# Mutating a nanobody against a Halobacillus PilZ domain protein

A histidine on a β-strand sits in the middle of this site, within reach of all three binding loops of the starting nanobody. The target is a PilZ domain-containing protein from Halobacillus.

Target sequence: MRYKRHETLRYKFKDPLPASFKIIKIDDHAVDTTQGHGHIINMSPGGLRLAINLKLPAKQKVQLFVETTILNHSLHFISDVVWTKPVGSTQHYGLIFIDDHHEEIMKILKEYHKKQQSNFLLG

Starting nanobody: QVQLQESGGGLVQAGGSLRLSCAASGRLSRNSVVGWFRQAPGKEREFVAAIILIVDSTKYVDSVKGRFTISRDNSKNTVYLEMNSLKPEDTAVYYCGANNRITVTENRWGEMKYWGQGTQVTVSS

Predicted structure:
Amino acid sequence: MRYKRHETLRYKFKDPLPASFKIIKIDDHAVDTTQGHGHIINMSPGGLRLAINLKLPAKQKVQLFVETTILNHSLHFISDVVWTKPVGSTQHYGLIFIDDHHEEIMKILKEYHKKQQSNFLLG
Amino acid sequence: QVQLQESGGGLVQAGGSLRLSCAASGRLSRNSVVGWFRQAPGKEREFVAAIILIVDSTKYVDSVKGRFTISRDNSKNTVYLEMNSLKPEDTAVYYCGANNRITVTENRWGEMKYWGQGTQVTVSS
Repeated sequence: MRYKRHETLRYKFKDPLPASFKIIKIDDHAVDTTQGHGHIINMSPGGLRLAINLKLPAKQKVQLFVETTILNHSLHFISDVVWTKPVGSTQHYGLIFIDDHHEEIMKILKEYHKKQQSNFLLG
Repeated sequence: QVQLQESGGGLVQAGGSLRLSCAASGRLSRNSVVGWFRQAPGKEREFVAAIILIVDSTKYVDSVKGRFTISRDNSKNTVYLEMNSLKPEDTAVYYCGANNRITVTENRWGEMKYWGQGTQVTVSS
């Protein structure tokens, strides 16, 4: 995990993004689970916050496959669950991506932000 | 170390079908992405289809949706591209590519670590 002091971008989506997820690993064991659905609350180049109705196993290491679409980009992530927080009737999970795609994610988030600004100014 | 070998290319008339195979020697992990790419003369290599092995999720370029199907055979360590309703513009060298990790975007050429040597597909009018 690299230390970055000045290029951290965390984008909070005005309308949370639809996403799908699967649990793919619990502790040291690969698992095959059915697809779940949720919403991405925010995203940075290194992780995201996922809101779902499922309580994941406590005190176990859980790895999720997460898929979403941002503009014309299909994105998929393998991520580790690093925290959880109950929010009303849902659970929010902090996820950290296991692969380093910081540059590409930042480019996509900046593009999305620009398009949101254009739509705001026009409408 | 993973080596990829494509097979199944050839000459076919427009409207015909071909099935390409990508056999891996060595072990692809469950979190691997395997994709098919093609390069026509004088053009850049373009993405065709991919399968994310851990979830069996498939992606396709729009121009082949409904005509091409990517699949795998877990027991043979092989990924297939079934190509139906072929058109002359599908003529290209088809390459199999793999990465041992799921990528954030499936259309990045630099994300594949292993490549096969390619198989020619020629669709005559």

All structures and binding outcomes here are computer predictions, not measurements. Numbering runs sequentially along each chain, without an antibody scheme.

The histidine is the target's His76. Nearby lie its hydrophobic Ile24, Phe65 and Ile78, its charged Lys22 and Glu67, and a helix bearing Glu104. Mutations are always in the nanobody, and each mutant is compared with the reference, the best design up to that point.

## V55D + R108K

Val55 in CDR2 rests against the target's Lys22 and Phe65, while Arg108 in CDR3 has no steady contact. Predicted binding decreases, and the starting design stays the reference. The mutant has no reliable pose to inspect, though a carboxylate beside a phenyl ring is a plausible liability.

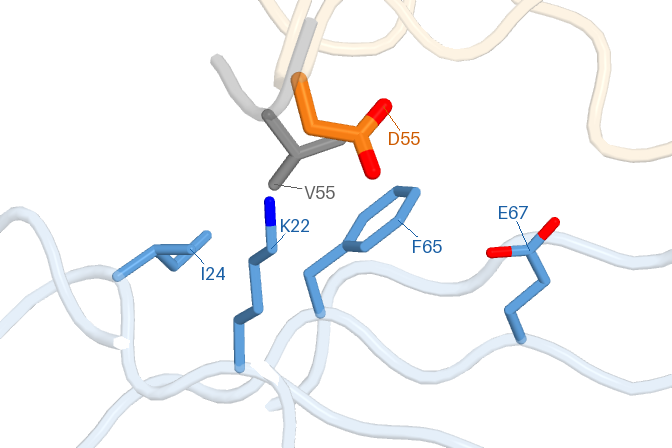
V55D near the target's Lys22 and Phe65, with the old side chain gray, the new one orange and target residues blue. Each close-up shows one of several predicted models, with close polar atoms joined by dashes; the discussion ignores those that don't recur across predictions.

## V33P + V55L

Val33 in CDR1 grazes the target's His76, and Val55 again lies on Lys22 and Phe65. The pair is predicted to reduce affinity and is dropped. No convincing pose emerges here either. Proline may distort the loop, or leucine may fit poorly.

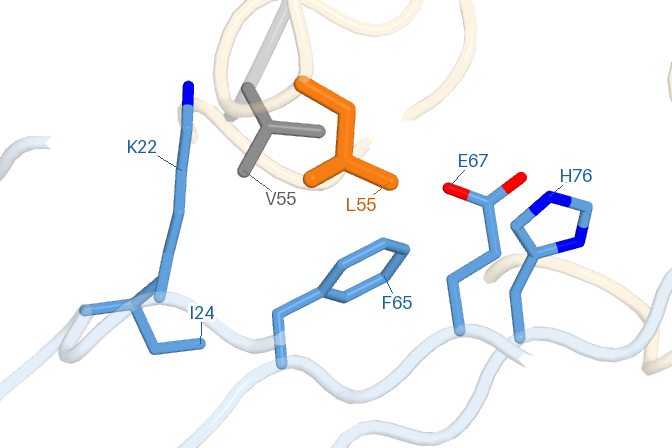
V55L near the target's Lys22, Phe65 and His76.

## T103P

Thr103 in CDR3 makes a backbone hydrogen bond to the target's His76. The modelled effect on binding is an improvement, and this becomes the reference. Proline has no steady contact itself, but Arg30 now hydrogen-bonds to the target's Ile24 backbone, Thr105 bonds to its Glu104, and Glu106 meets its Ser74. The ring probably favors a loop shape that presents its neighbors well.

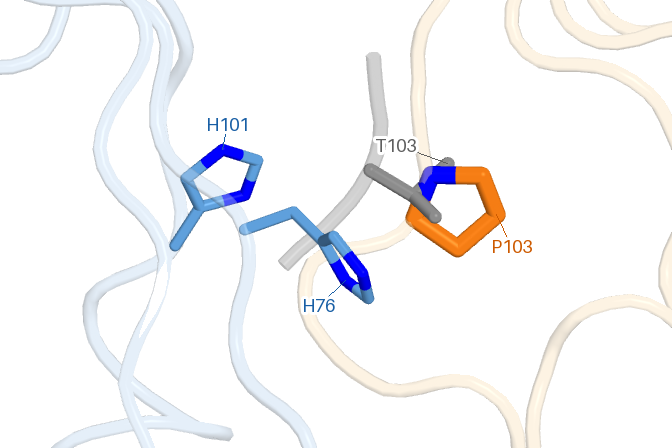
T103P beside the target's His76 and His101.

## I54V + N107S

Ile54 in CDR2 packs against the target's Ile24, and Asn107 in CDR3 brushes its Glu104. Binding is expected to improve, so both mutations are kept. Valine still reaches Ile24, while serine makes no steady contact. Glu106 gains hydrogen bonds to the target's Ser74, backbone to backbone, and to His76, though Arg101 loses a salt bridge to its Asp99. CDR3 may sit better along the strand.

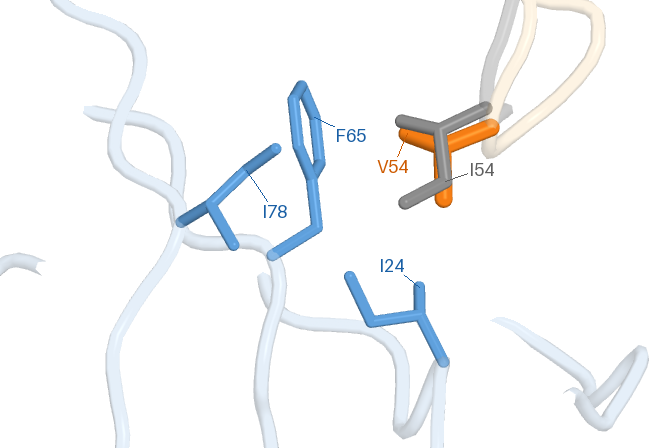
I54V with the target's Ile24, Phe65 and Ile78.

## R30K + I102V

Arg30 in CDR1 bonds to the target's Ile24 backbone and touches its Ala30. Ile102 in CDR3 now lies on the target's Phe65 and Ile78. The prediction is much worse, and the reference stands. Lysine only skims Ala30, and valine only skims the target's His76 and His101. Losing either the hydrogen bond or the hydrophobic packing could be responsible.

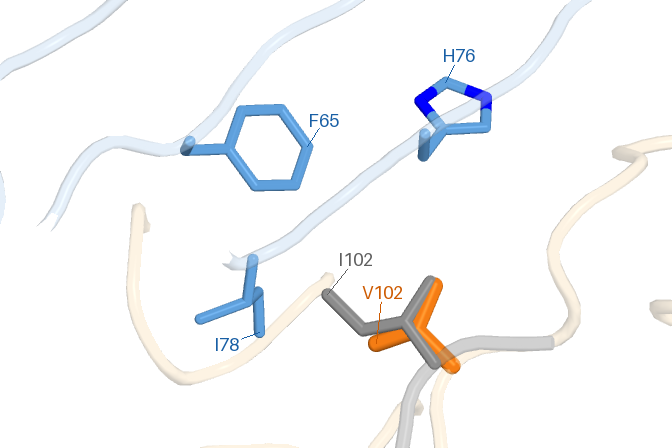
I102V with the target's Phe65, His76 and Ile78.

## T105S

Thr105 in CDR3 packs against the target's Leu75 and Glu104 and hydrogen-bonds to the latter. Predicted binding is about the same, and the mutation is not kept. Serine gives up the packing but has a backbone hydrogen bond to Glu104, which suggests the methyl group contributes little.

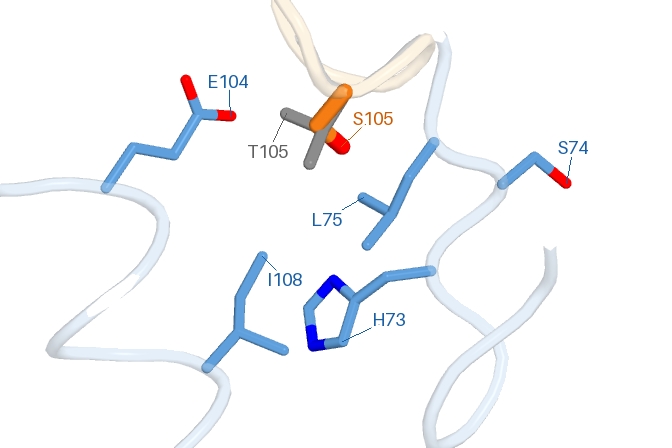
T105S near the target's Leu75 and Glu104.

## V54I + R108D

Val54 touches the target's Ile24, and Arg108 by now packs and forms a salt bridge with its Glu104. These mutations are predicted to weaken affinity and are discarded. Isoleucine keeps the Ile24 contact, but aspartate puts a negative charge beside Glu104. Thr105 loses hold of that glutamate, and the nanobody's Val104 leaves the target's Phe77. Repulsion is the likelier cause, though it is not tested alone.

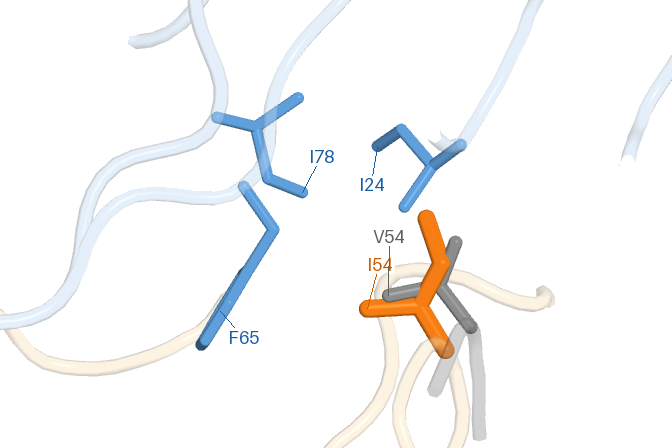
V54I with the target's Ile24, Phe65 and Ile78.

## R30N

Arg30 still reaches the target's Ile24 backbone and Ala30. The computed effect is a reduction in binding, so arginine stays. Asparagine makes only a glancing contact with Ala30. Since lysine also misses the backbone bond, it seems to need arginine's guanidinium as well as its length.

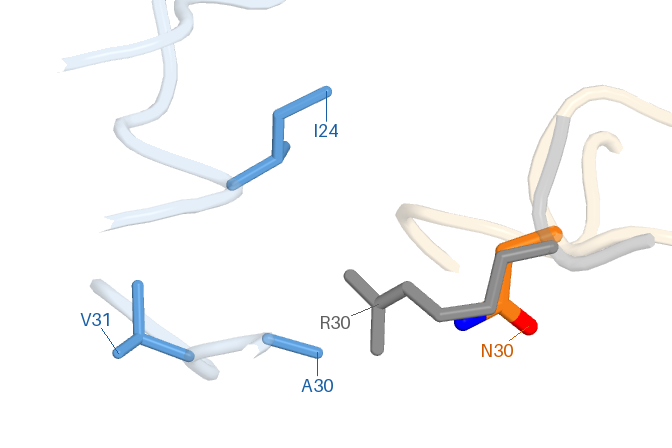
R30N near the target's Ile24, Ala30 and Val31.

## E106D + W109F

In CDR3, Glu106 packs and hydrogen-bonds with the target's Ser74 and His76, and Trp109 leans on His76. Modelled binding improves, giving a new reference. Aspartate keeps both hydrogen bonds, and phenylalanine keeps the ring contact. Pro103 and Val104 gain backbone bonds to His76, and Val104 reaches the target's Ile105, while Thr105 leaves its Leu75. The smaller side chains may let the loop settle closer.

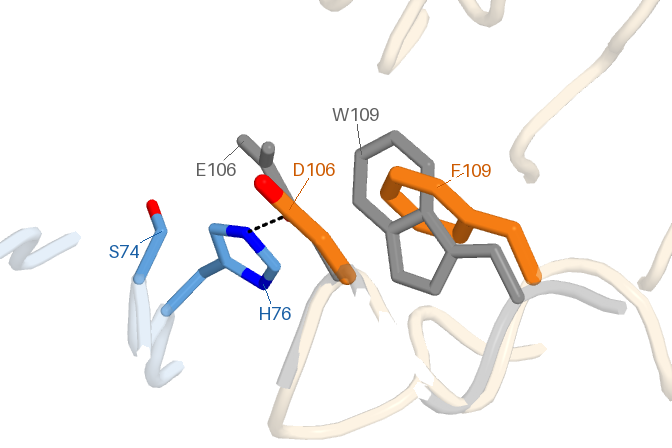
E106D and W109F against the target's Ser74 and His76.

## T105S + G110S

Thr105 hydrogen-bonds to the target's Glu104, while Gly110 in CDR3 has no steady partner. The predicted verdict is better, and both are carried forward. Ser105 makes a backbone bond to Glu104, and Ser110 stays off the target. Val104 adds the target's Leu75, and Asp106 trades His76 for bonds to its His73 and Ser74 backbone, while Pro103 loses its His76 bond. T105S alone was neutral in an earlier reference, so Ser110 may be steadying the loop, alone or in combination.

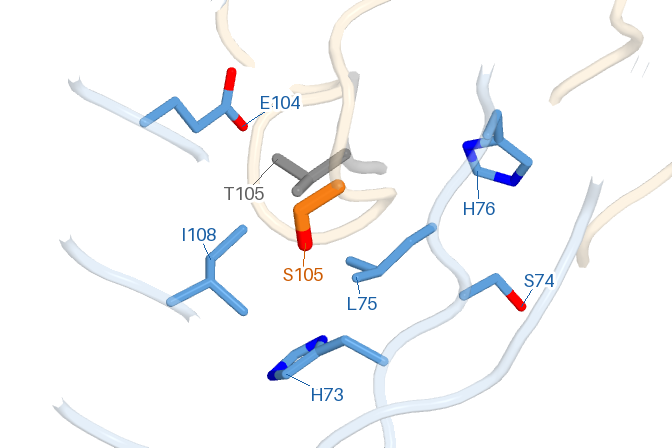
T105S among the target's His73, Leu75 and Glu104.

## R108G

Arg108 lies against the target's Glu104 in a salt bridge. Predicted binding falls, and the reference is unchanged. Glycine makes no steady contact, and the loop shifts, with Val104 leaving the target's Leu75 and Asp106 returning from His73 to His76. The arginine probably helps tether CDR3 to the helix.

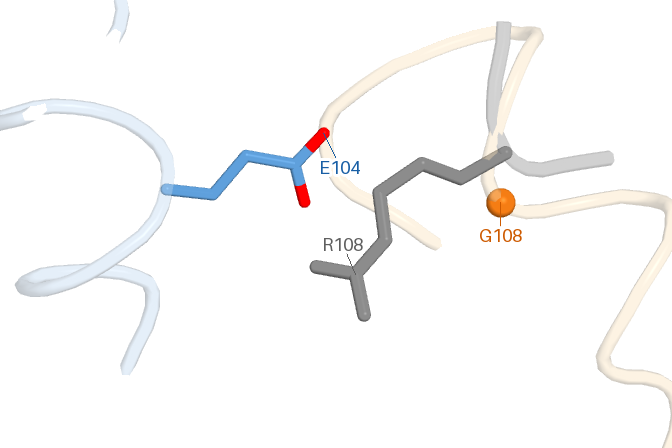
R108G opposite the target's Glu104.

## R30S + V104T

Arg30 bonds to the target's Ile24 backbone. The nanobody's Val104 nestles among the target's Leu75, Phe77, His101, Glu104 and Ile105, its backbone bonded to His76. The pair is predicted to lower affinity and is set aside. Serine loses contact. Threonine keeps the backbone bonds and adds a hydrogen bond to His101, but loses Leu75, Phe77 and Ile105. A hydroxyl likely suits this greasy pocket poorly, though losing Arg30 could itself explain the result.

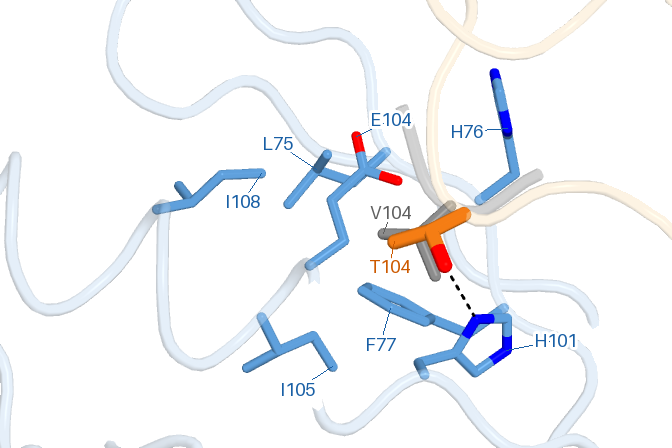
V104T among the target's Leu75, Phe77, His101 and Ile105.

## S57V

Ser57 in CDR2 just reaches the target's Glu67. The modelled effect is weaker binding, so valine is not adopted. It finds no steady partner, and CDR3 loses its contacts with the target's Leu75 and His73. A nonpolar group may be ill suited beside Glu67, but the local contacts do not explain the distant shift.

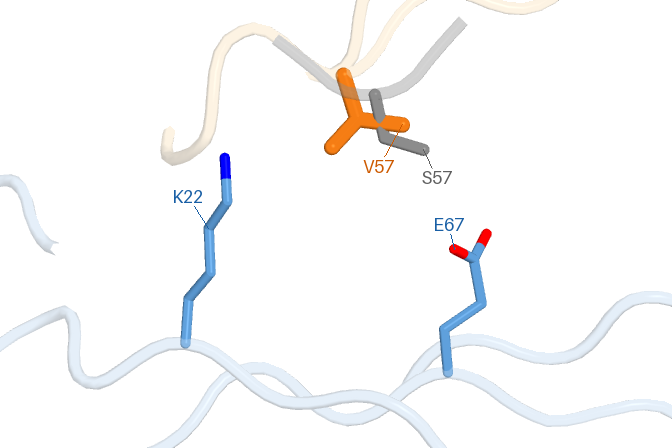
S57V near the target's Lys22 and Glu67.

## I52W + S57M

Ile52 in CDR2 packs against the target's Phe65 and His76, and Ser57 grazes its Glu67. Binding is expected to deteriorate sharply, and neither mutation is kept. Both new side chains press on Phe65 and His76, while Val55 loses a backbone bond to the target's Lys22, and Val104 loses Leu75 and one bond to His76. The added bulk probably pushes the neighboring contacts apart.

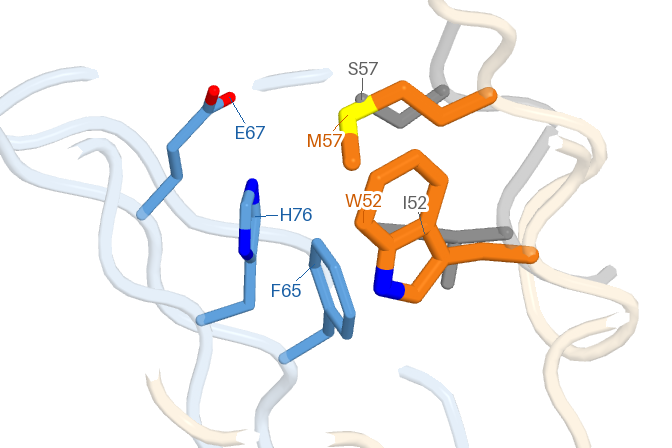
I52W and S57M with the target's Phe65, Glu67 and His76.

## S32G + S57R

Ser32 in CDR1 has no steady contact, and Ser57 lightly touches the target's Glu67. In a word, the prediction is better, and this becomes the reference. Gly32 stays off the target, but Arg57 forms a salt bridge with Glu67 and a hydrogen bond to its Gln35. These likely outweigh the nearby positive charge of the target's Lys22 and a few lost contacts, including Val55's bond to that lysine. Glycine may also contribute.

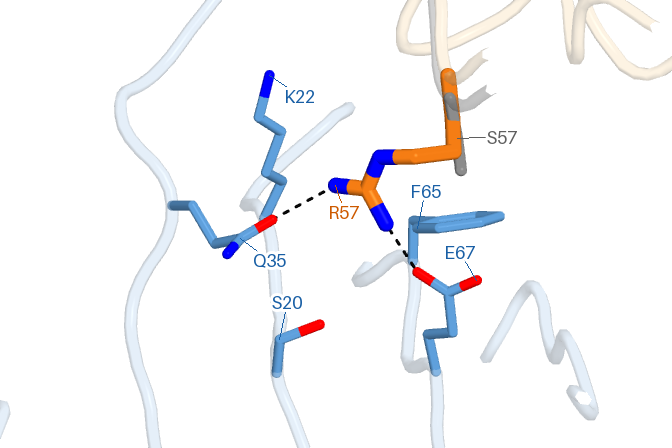
S57R among the target's Lys22, Gln35 and Glu67.

## R57G + D106N

Arg57 engages the target's Glu67 and Gln35, while Asp106 packs and hydrogen-bonds with its His73 and Ser74. The computed change is a decrease in binding, and the reference holds. Glycine loses both partners. Asparagine keeps its packing and backbone pairing with Ser74 but lets go of His73. Either loss could matter.

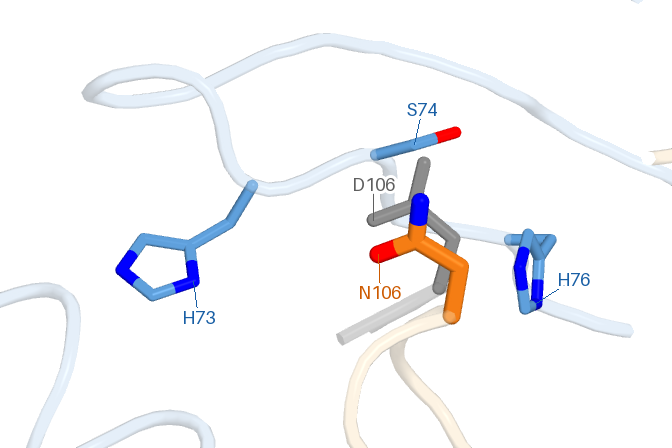
D106N beside the target's His73, Ser74 and His76.

## K59R

Lys59 in CDR2 forms a salt bridge with the target's Glu67, hydrogen-bonds to its Ser74 and packs on His76. Arginine is predicted to reduce affinity, so lysine stays. Of those contacts only the salt bridge survives, and CDR3 slips from the target's Leu75 and His73. The fit apparently depends on lysine's shape as well as its charge.

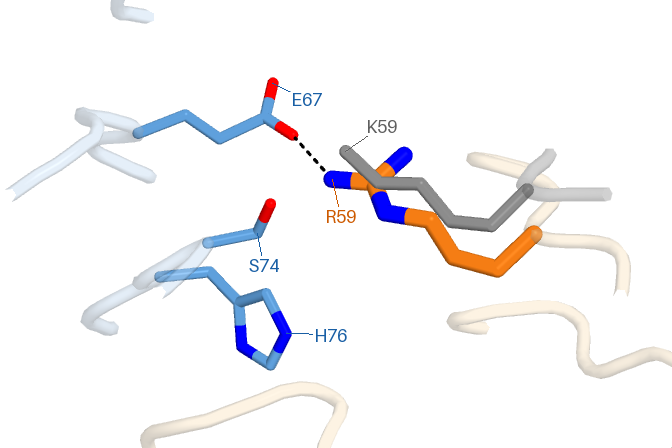
K59R with the target's Glu67, Ser74 and His76.

## I52V + F109M

Ile52 covers the target's Phe65 and His76, and Phe109 also rests on His76. The predicted effect is a large reduction in binding, and the pair is rejected. Valine hardly reaches Phe65, methionine hardly reaches His76, and Lys59 loses its bonds to the target's Glu67 and Ser74. Thinner packing around the histidine probably loosens the surrounding interface.

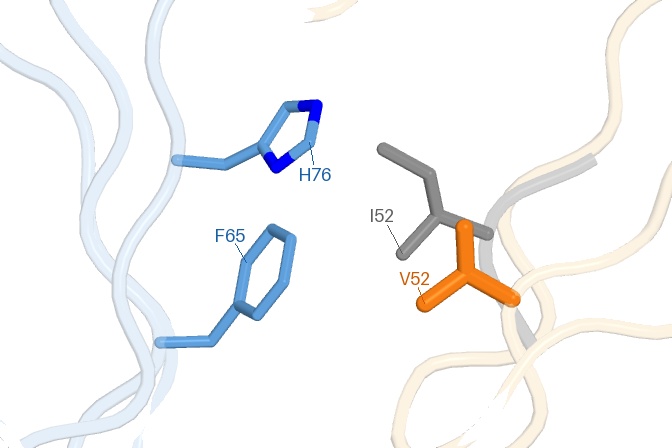
I52V against the target's Phe65 and His76.

## The final design

The best design carries S32G + I54V + S57R + T103P + T105S + E106D + N107S + W109F + G110S. It is predicted to bind far better than the start, with a confidently modelled interface.

Final nanobody: QVQLQESGGGLVQAGGSLRLSCAASGRLSRNGVVGWFRQAPGKEREFVAAIILVVDRTKYVDSVKGRFTISRDNSKNTVYLEMNSLKPEDTAVYYCGANNRIPVSDSRFSEMKYWGQGTQVTVSS

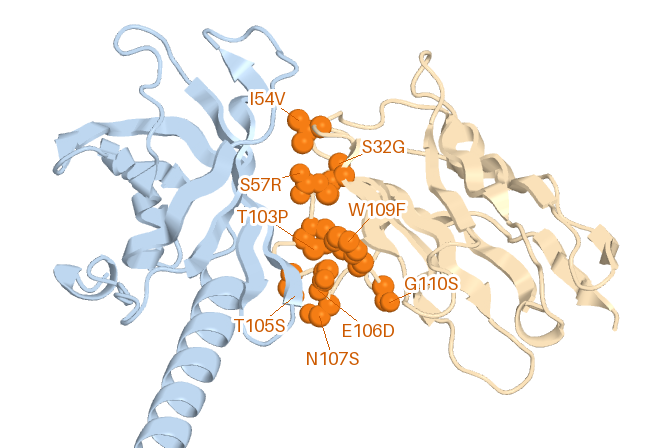
The final complex, with the target pale blue, the nanobody pale orange and the side chains that differ from the start as orange spheres.

## What this target wants

The predictions favor close, moderately sized packing around the target's His76, Phe65 and Ile78, supplied by the nanobody's Ile52, Ile102 and Phe109. Mutants that shrink Ile52 or Ile102, or enlarge Ile52, fare much worse, though each carries a second mutation. Valines at 54 and 55 cover the target's Ile24 and Phe65.

In CDR3, the models favor proline at 103, a nonpolar Val104 between the target's strand and helix, and Asp106 against its His73 and Ser74. The backbones of Val104 and Asp106 pair with that strand.

Around the edge, they favor positive side chains facing the target's acids: Arg57 and Lys59 at Glu67, Arg101 at Asp99, and Arg108 at Glu104. Arg30 is also worth keeping. They argue against an acid near the target's Glu104, a polar group at binder position 104, a nonpolar one at 57, and treating lysine and arginine as interchangeable.